Q: What are the two sequences under discussion?

A: The target is the ATP-dependent Clp protease adaptor protein ClpS from Agrococcus, possibly just one domain of it: MSEVEQPSDTWSTVLWDDEVTLQPYVVHVLMHRFGLTRERALELMELAQRDGRAVVAHGAREEQEMHVAGLHGDGLLATLERAAS
The starting binder is a nanobody, numbered like the target straight along the chain: QVQLQESGGGLVQAGGSLRLSCAASGNTSGILIWGWYRQAPGKEREFVAGINRRGKTSYADSVKGRFTISRDNAKNTVYLQMNSLKPEDTAVYYCAVLALVPGGPLPFYQYWGQGTQVTVSS

The predicted pose of the binder on its target:
């Protein structure tokens, strides 16, 4: 951290591993909701499976709140979290 | 429709240990994710640890190797074992769950406990 003592209003959209959701659907949602390449979406989906969760986006709190609500509407498990400093 | 009650907080010296508990009651069959979060004075609430229905755990980097989350499915209870506590771990610790809510405006809802104070003295 070289600029500020605390992160500048940075929040994370966190996707959680889901025992019932098909992998191709998760990849599809990540690609279209977040504009990710297929390769990156697959990587994040696999990270969530391996680690139980993965950060899929970060930025302003209000934007991440909208992403979490959108993921919930898509049937995926997501939470809003403050980004680690 | 889920109620969460934390317990086990208190005052402990640096280097010590505490075990937090969070008992879930109400309509618990829809719970998919159990988590612990904390809020230090003057800070936003932050993620500490989580566990899913398959038992897979996740941790914030600041607590990896020191804290352990676990579940007792029979008791609908999640635990946070906190070892090697530091003054910077001082916070109100909240239990939270992400649950399936049939018939609601959204399919998932996050429920929160009232919190339990953990104070780590130097």
């Amino acid at each position: 951290m070289s600029e500020v003592e605390q992160p500048s209003d940075t929040w994370s959209t966190v996707l959680w591993d889901d025992e019932v959701t098909l992998q191709p659907y998760v990849v599809h949602v990540l690609m279209h909701r977040f504009g990710l390449t297929r390769e990156r979406a697959l990587e994040l989906m696999e990270l969530a499976q391996r680690d139980g969760r993965a950060v899929v986006a970060h930025g302003a709190r209000e934007e991440q709140e909208m992403h979490v609500a959108g993921l919930h509407g898509d049937g995926l498990l997501a939470t809003l979290e403050r980004a680690a400093s | 429709q889920v109620q969460l009650q934390e317990s086990g907080g208190g005052l402990v010296q640096a280097g010590g240990s505490l075990r937090l508990s969070c008992a879930a009651s109400g309509n618990t069959s829809g719970i998919l994710i159990w988590g612990w979060y904390r809020q230090a004075p003057g800070k936003e609430r932050e993620f500490v640890a989580g566990i899913n229905r398959r038992g897979k755990t996740s941790y914030a980097d600041s607590v990896k190797g020191r804290f352990t989350i676990s579940r007792d499915n029979a008791k609908n209870t999640v635990y946070l074992q906190m070892n090697s506590l530091k003054p910077e771990d001082t916070a109100v610790y909240y239990c939270a769950v992400l649950a399936l809510v049939p018939g609601g405006p959204l399919p998932f809802y996050q429920y929160w406990g009232q919190g339990t104070q953990v104070t780590v003295s130097s």

Q: Where does the starting nanobody sit?

A: Everything said here about structure or binding comes from computational prediction, not measurement. In the model, binder Leu32, Ile33, Leu98 and Phe108 gather around target Leu77, with Ile33 also reaching target Trp16 and Phe108 reaching His72. Around this greasy centre lie charged contacts: binder Glu44 with target Arg61, binder Arg53 with target Glu19, and binder Lys56 beside target Asp51.

Q: Take Phe108Ile, in CDR3. Is this mutant a weaker or stronger partner for the target?

A: Stronger, by prediction, and it becomes the best design so far. Phe108 lies against target His72, Gly75, Leu76 and Leu77. Ile108 gives up Leu76 but keeps the rest, and its backbone now hydrogen-bonds with that of His72. The smaller side chain may let the loop sit closer. Nearby, binder Arg54 gains a salt bridge with target Asp17.

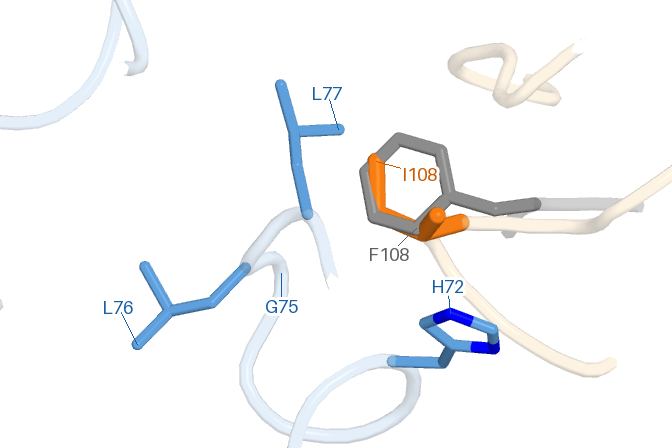
Close-up of Phe108Ile, with the old side chain in gray, the new one in orange and target residues His72, Gly75, Leu76 and Leu77 in blue. In every panel, a dashed line is a polar contact in that particular model; a bond that most other predictions lack is treated as absent in the text.

Q: How would you characterise the impact of Ser58Trp, in CDR2, on the bound state?

A: It is strongly destabilised, according to the prediction, so Ser58 stays. The serine hydrogen-bonds to the backbone of target Asp51 and rests on target Arg53. Trp58 keeps both contacts and adds Trp16 and Gly52, yet Arg54 loses its salt bridge with Asp17 and Lys56 its contact with Asp51. Probably the large ring crowds its neighbours.

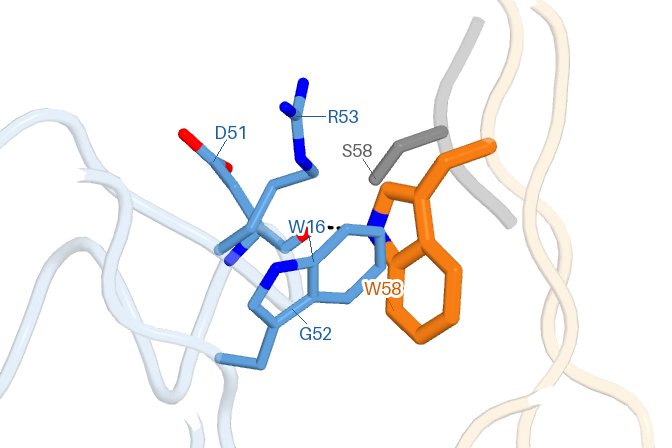
Close-up of Ser58Trp with target residues Trp16, Asp51, Gly52 and Arg53.

Q: For binding to the target, is Ile33Arg + Lys56Asn, in CDR1 and CDR2, an upgrade or a downgrade?

A: A severe downgrade, as modelled, and it is not kept. Ile33 sits on target Trp16 and Leu77; Lys56 lies along Asp51 and Gly52 and hydrogen-bonds to the backbone of target Arg50. The model cannot place either new side chain reliably. Arginine's charge probably suits that greasy pocket badly, but the pair can't be untangled.

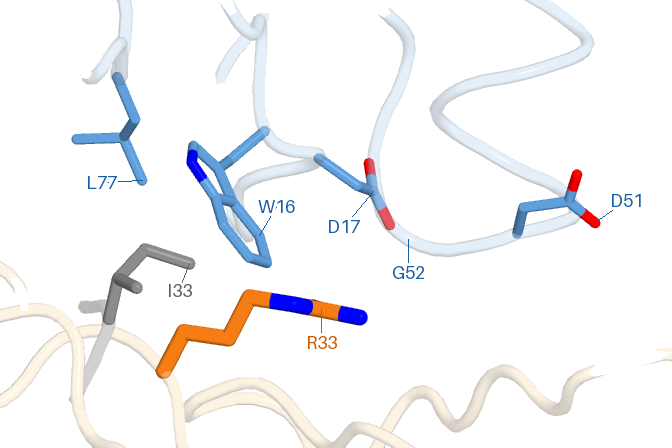
Close-up of Ile33Arg with target residues Trp16, Asp17, Asp51, Gly52 and Leu77.

Q: Is Ile51Thr + Arg53Tyr, both in CDR2, likely to make the binder stickier toward the target?

A: No, likely far less sticky, so the best design so far stands. Ile51 has no lasting contact, and Thr51 only grazes target Trp16. Binder Arg53 gives up its salt bridge with target Glu19, while Tyr53 lands on Leu77. Tyr37 gains contact with Glu81 and Asn52 with the backbone of Asp17, but Arg54 loses its bridge to Asp17 and Lys56 its hold near Asp51. Losing those charge pairings may outweigh the gains; which substitution is responsible stays open.

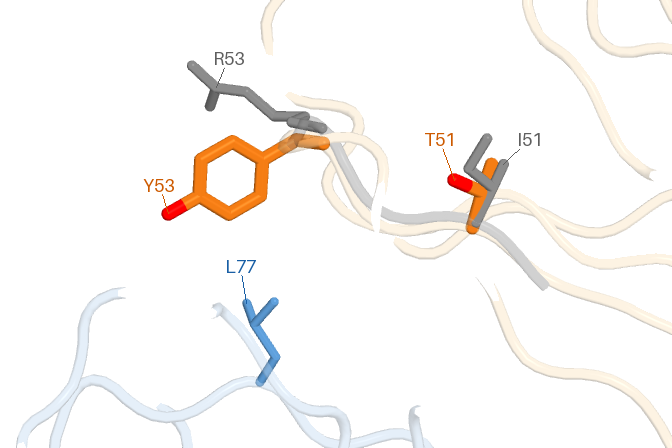
Close-up of Arg53Tyr and Ile51Thr with target residue Leu77, the old binder laid onto the new pose.

Q: Can Ser58Thr be regarded as beneficial for engagement of the target?

A: No, it is predicted to be inconsequential, and Ser58 is retained. Thr58 swaps the hydrogen bond to the Asp51 backbone for one to target Arg53, and adds contact with Trp16. The two are similar small, polar residues, so a near-even trade is plausible.

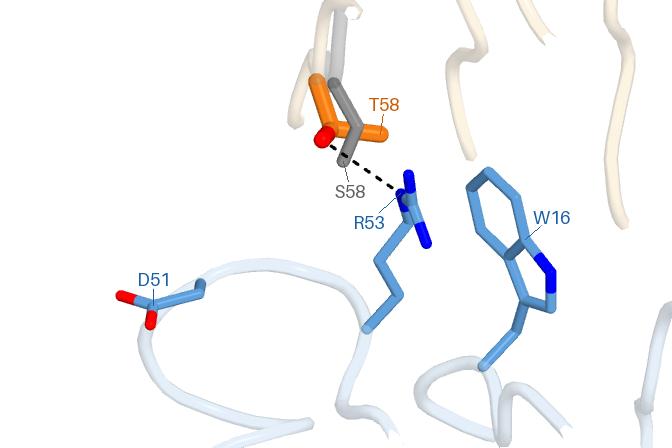
Close-up of Ser58Thr with target residues Trp16, Asp51 and Arg53.

Q: Back at 108, is the Ile108Leu mutant a weaker or stronger partner?

A: Weaker, the prediction says, so Ile108 stays. Leu108 still touches target His72 and Leu77 but loses Gly75 and the backbone pairing with His72. Leucine is as greasy as isoleucine and the same size, so the difference may lie in its branching. A new contact between Tyr37 and target Glu81 does not make up for it.

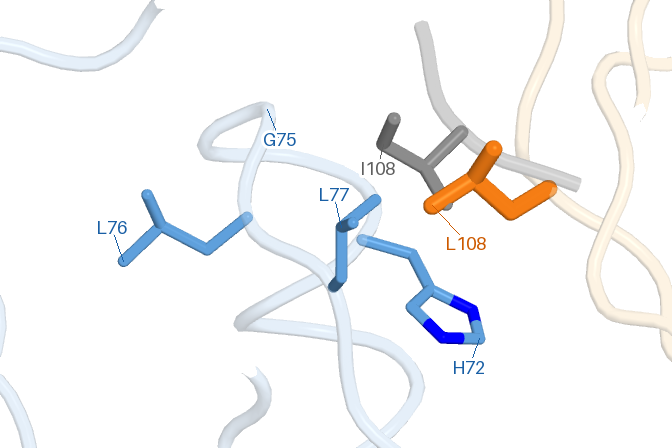
Close-up of Ile108Leu with target residues His72, Gly75, Leu76 and Leu77.

Q: How would you characterise the impact of Asn52Lys, in CDR2, on the bound state?

A: It is predicted to be heavily destabilised, and Asn52 is kept. Asn52 makes only slight contact with target Asp17, and the model gives Lys52 no dependable position. A positive charge near Asp17 and Glu19 might sound attractive, so the contacts leave this result unexplained.

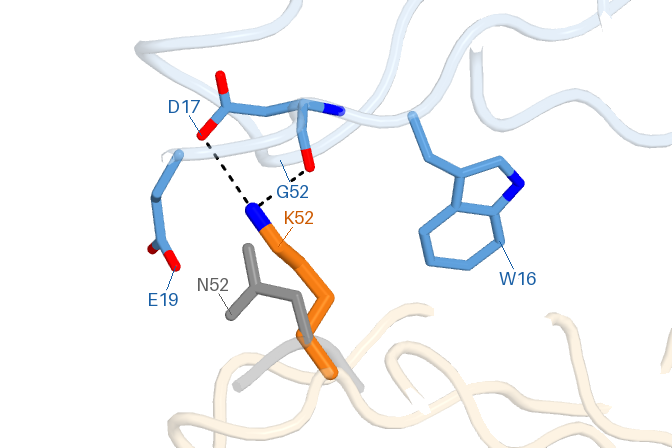
Close-up of Asn52Lys with target residues Trp16, Asp17, Glu19 and Gly52.

Q: For binding to the target, is Leu98Lys, in CDR3, an upgrade or a downgrade?

A: A marked downgrade in the predictions; Leu98 remains. Leu98 lies against target Leu77 and Thr79, whereas Lys98 has no trustworthy placement. A likely reason is that a charged side chain fits poorly beside Leu77.

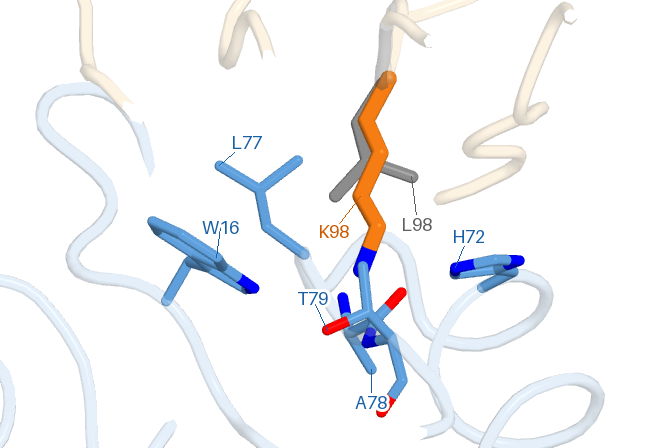
Close-up of Leu98Lys with target residues Trp16, His72, Leu77, Ala78 and Thr79, the mutant laid onto the earlier design's pose.

Q: Is Ile33Tyr + Leu98Val likely to make the binder stickier toward the target?

A: No, likely much less sticky, and neither substitution is carried forward. Tyr33 keeps target Trp16 but loses Leu77; Val98 keeps Leu77, gains Trp16 and loses Thr79. The whole binder shifts: Tyr37 finds Trp16, Asp51 and target Arg53, while Phe47 leaves Trp16 and Arg53, and Arg54 loses Asp17. The changed shapes in the greasy centre may force that shift, but blame can't be assigned to one of them.

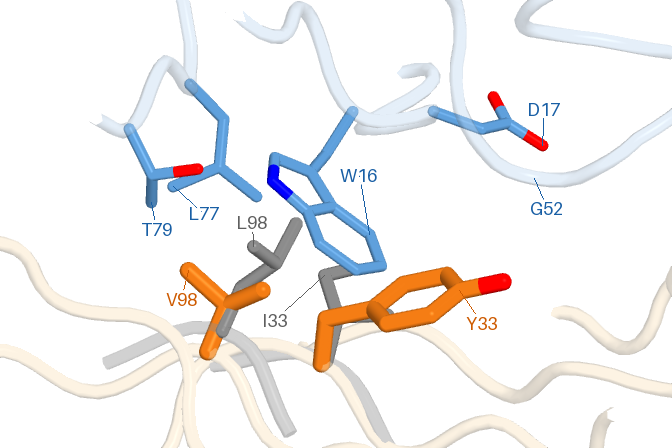
Close-up of Leu98Val and Ile33Tyr with target residues Trp16, Asp17, Gly52, Leu77 and Thr79, the old binder laid onto the new pose.

Q: Can Arg53Leu, in CDR2, be regarded as beneficial for engagement of the target?

A: No, it is inconsequential as predicted, so Arg53 stays. The salt bridge with target Glu19 disappears, and Leu53 finds no lasting contact. Neighbouring Arg54 may supply enough positive charge here for the loss to go unnoticed.

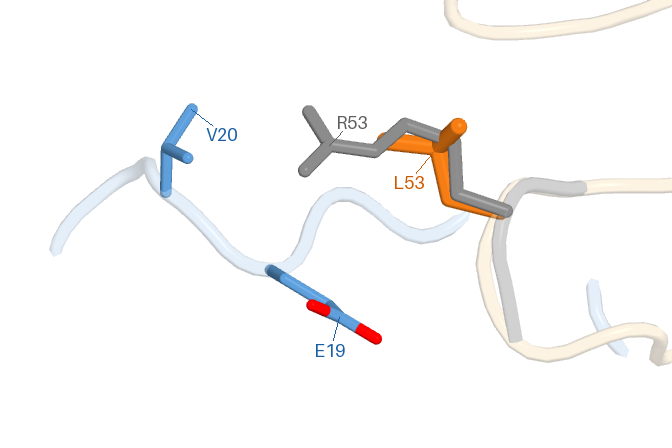
Close-up of Arg53Leu with target residues Glu19 and Val20.

Q: Is the Ile108Trp mutant a weaker or stronger partner for the target?

A: Much weaker, on prediction, leaving Ile108 in place. Trp108 stays on His72 and hydrogen-bonds to it, but the backbone pairing goes, along with Gly75 and Leu77. Arg54 also loses its salt bridge with Glu19, and Pro107 its contact with Gly73. The side chain is probably too bulky for this spot.

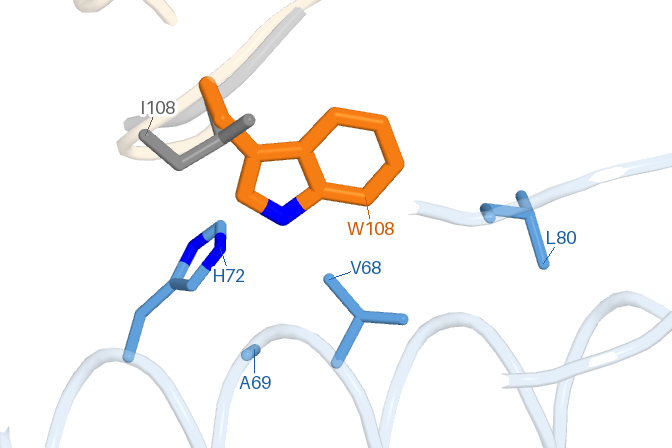
Close-up of Ile108Trp with target residues Val68, Ala69, His72 and Leu80, the old binder laid onto the new pose.

Q: How would you characterise the impact of Leu32Gly + Ile108Pro, in CDR1 and CDR3, on the bound state?

A: It is badly destabilised in the prediction, and both original residues stay. Gly32 all but loses target Leu77. Pro108 keeps only His72, without the backbone pairing. Leu98 moves from Thr79 to Ala78, Leu100 gains Gly75, and Arg54's bridge to Glu19 gives way to looser contact from binder Arg53. Lost greasy surface is a reasonable suspect, though the two effects are inseparable.

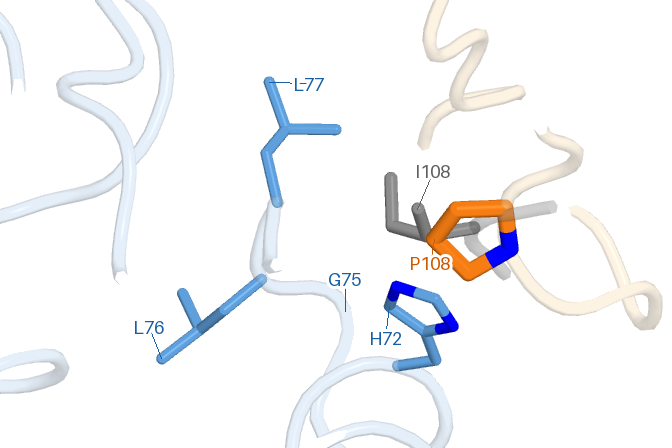
Close-up of Ile108Pro with target residues His72, Gly75, Leu76 and Leu77.

Q: For binding to the target, is Ser58Asp an upgrade or a downgrade?

A: A downgrade, by prediction, so Ser58 survives again. Asp58 forms a salt bridge with target Arg53 but loses the hydrogen bond to the Asp51 backbone. Placing a negative charge near the acidic Asp51 may cost more than the new bridge returns.

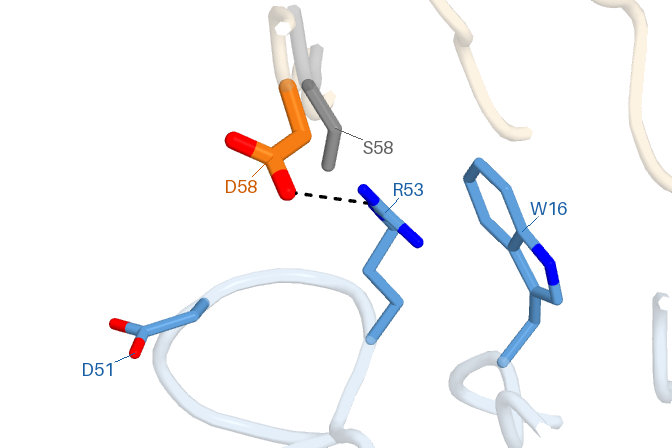
Close-up of Ser58Asp with target residues Trp16, Asp51 and Arg53.

Q: Is Leu98Phe likely to make the binder stickier toward the target?

A: No, likely far less sticky, and Leu98 is kept. Phe98 still touches Leu77 and Thr79, but Pro107 loses Gly73 and Ile108 loses its backbone pairing with His72. The larger ring may be disturbing the rest of the loop.

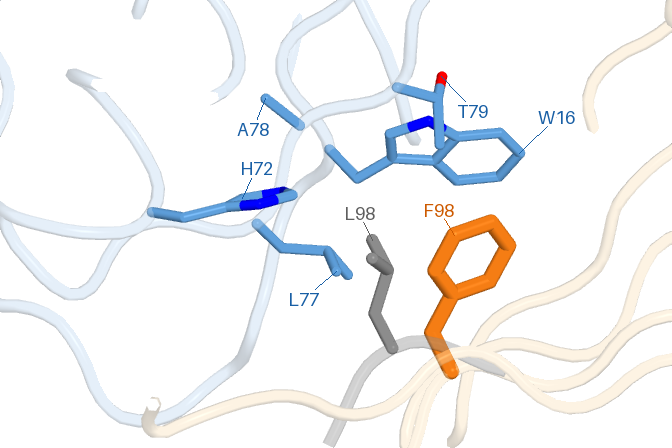
Close-up of Leu98Phe with target residues Trp16, His72, Leu77, Ala78 and Thr79.

Q: Can Ser58Gly be regarded as beneficial for engagement of the target?

A: Yes, it is predicted to be beneficial, and this mutant becomes the best design so far. Gly58 has only faint contact with Trp16 and target Arg53, and Lys56 loses contacts with Arg50 and Asp51. Elsewhere, binder Glu46 gains a salt bridge with target Arg82, and binder Asp61 meets Ala84. Removing the side chain may let the framework settle closer, though the contacts don't prove it.

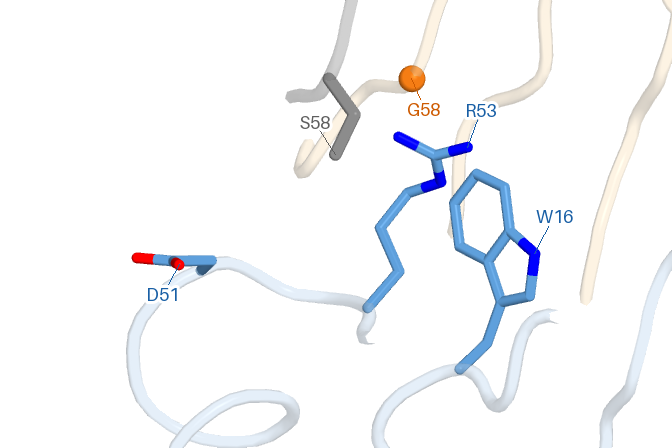
Close-up of Ser58Gly with target residues Trp16, Asp51 and Arg53.

Q: With Gly58 now in place, is the Ile108Ser mutant a weaker or stronger partner?

A: Far weaker, it is predicted, so Ile108 holds its place. Ser108 has just a light touch on His72, losing the backbone pairing, Gly75 and Leu77, while Pro107 loses Gly73. A small polar side chain presumably offers too little greasy surface.

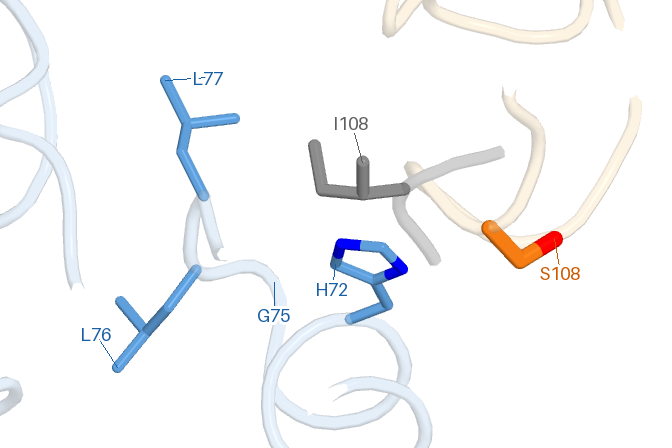
Close-up of Ile108Ser with target residues His72, Gly75, Leu76 and Leu77.

Q: How would you characterise the impact of Leu98Gln + Leu100Pro, both in CDR3, on the bound state?

A: It is stabilised, according to the prediction, and the pair is carried forward as the new best design. Leu98 lies on Leu77; Gln98 instead rests on His72, hydrogen-bonds to it, and makes another hydrogen bond to the backbone of Ala78. Residue 100 has no lasting contact before or after. Gln98's uncharged polarity may suit this edge, but Leu100Pro could contribute by shaping the loop, and the two were not separated.

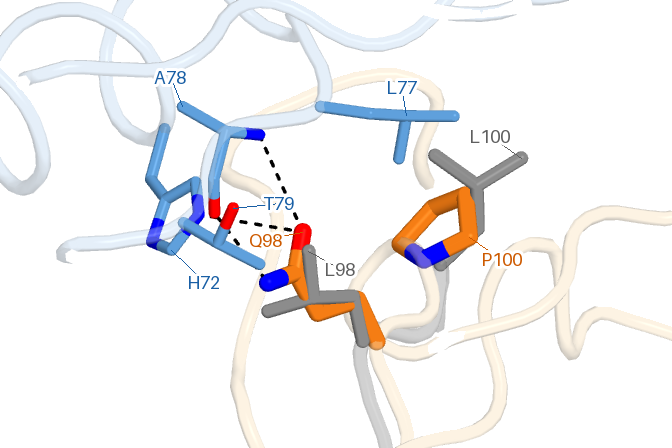
Close-up of Leu98Gln and Leu100Pro with target residues His72, Leu77, Ala78 and Thr79.

Q: Which design is the overall best, then?

A: The one combining Phe108Ile, Ser58Gly, Leu98Gln and Leu100Pro, predicted to bind far better than the start: QVQLQESGGGLVQAGGSLRLSCAASGNTSGILIWGWYRQAPGKEREFVAGINRRGKTGYADSVKGRFTISRDNAKNTVYLQMNSLKPEDTAVYYCAVQAPVPGGPLPIYQYWGQGTQVTVSS

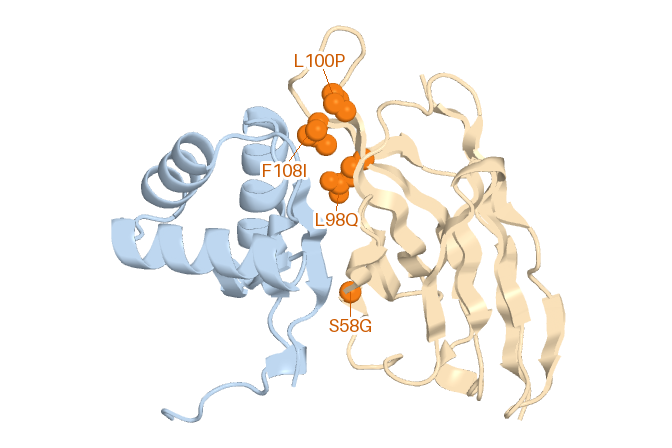
The whole final complex, target in pale blue and binder in pale orange, with the side chains that differ from the start shown as orange spheres.

Q: What does this target want from a binder?

A: The predictions favor a compact, greasy residue at 108, against His72, Gly75 and Leu77. Isoleucine does best; phenylalanine, leucine, tryptophan and serine all fall short, and proline fails alongside Leu32Gly. At 98, glutamine looks promising, with the doubt that Leu100Pro came with it; lysine and phenylalanine are best avoided. At 58, small is better: glycine leads, serine and threonine are about equal, and aspartate and tryptophan do worse. Keep Ile33 on Trp16 and Leu77, since both replacements fail, though each had a partner. Avoid lysine at 52. Position 53 tolerates arginine or leucine. The final model also pairs binder Glu44 and Glu46 with target Arg61 and Arg82, and sets Arg54 by Glu19 and Lys56 by Asp51. Matching those opposite charges seems sensible, although Glu44, Glu46 and Arg54 were never varied, and Lys56 only together with Ile33.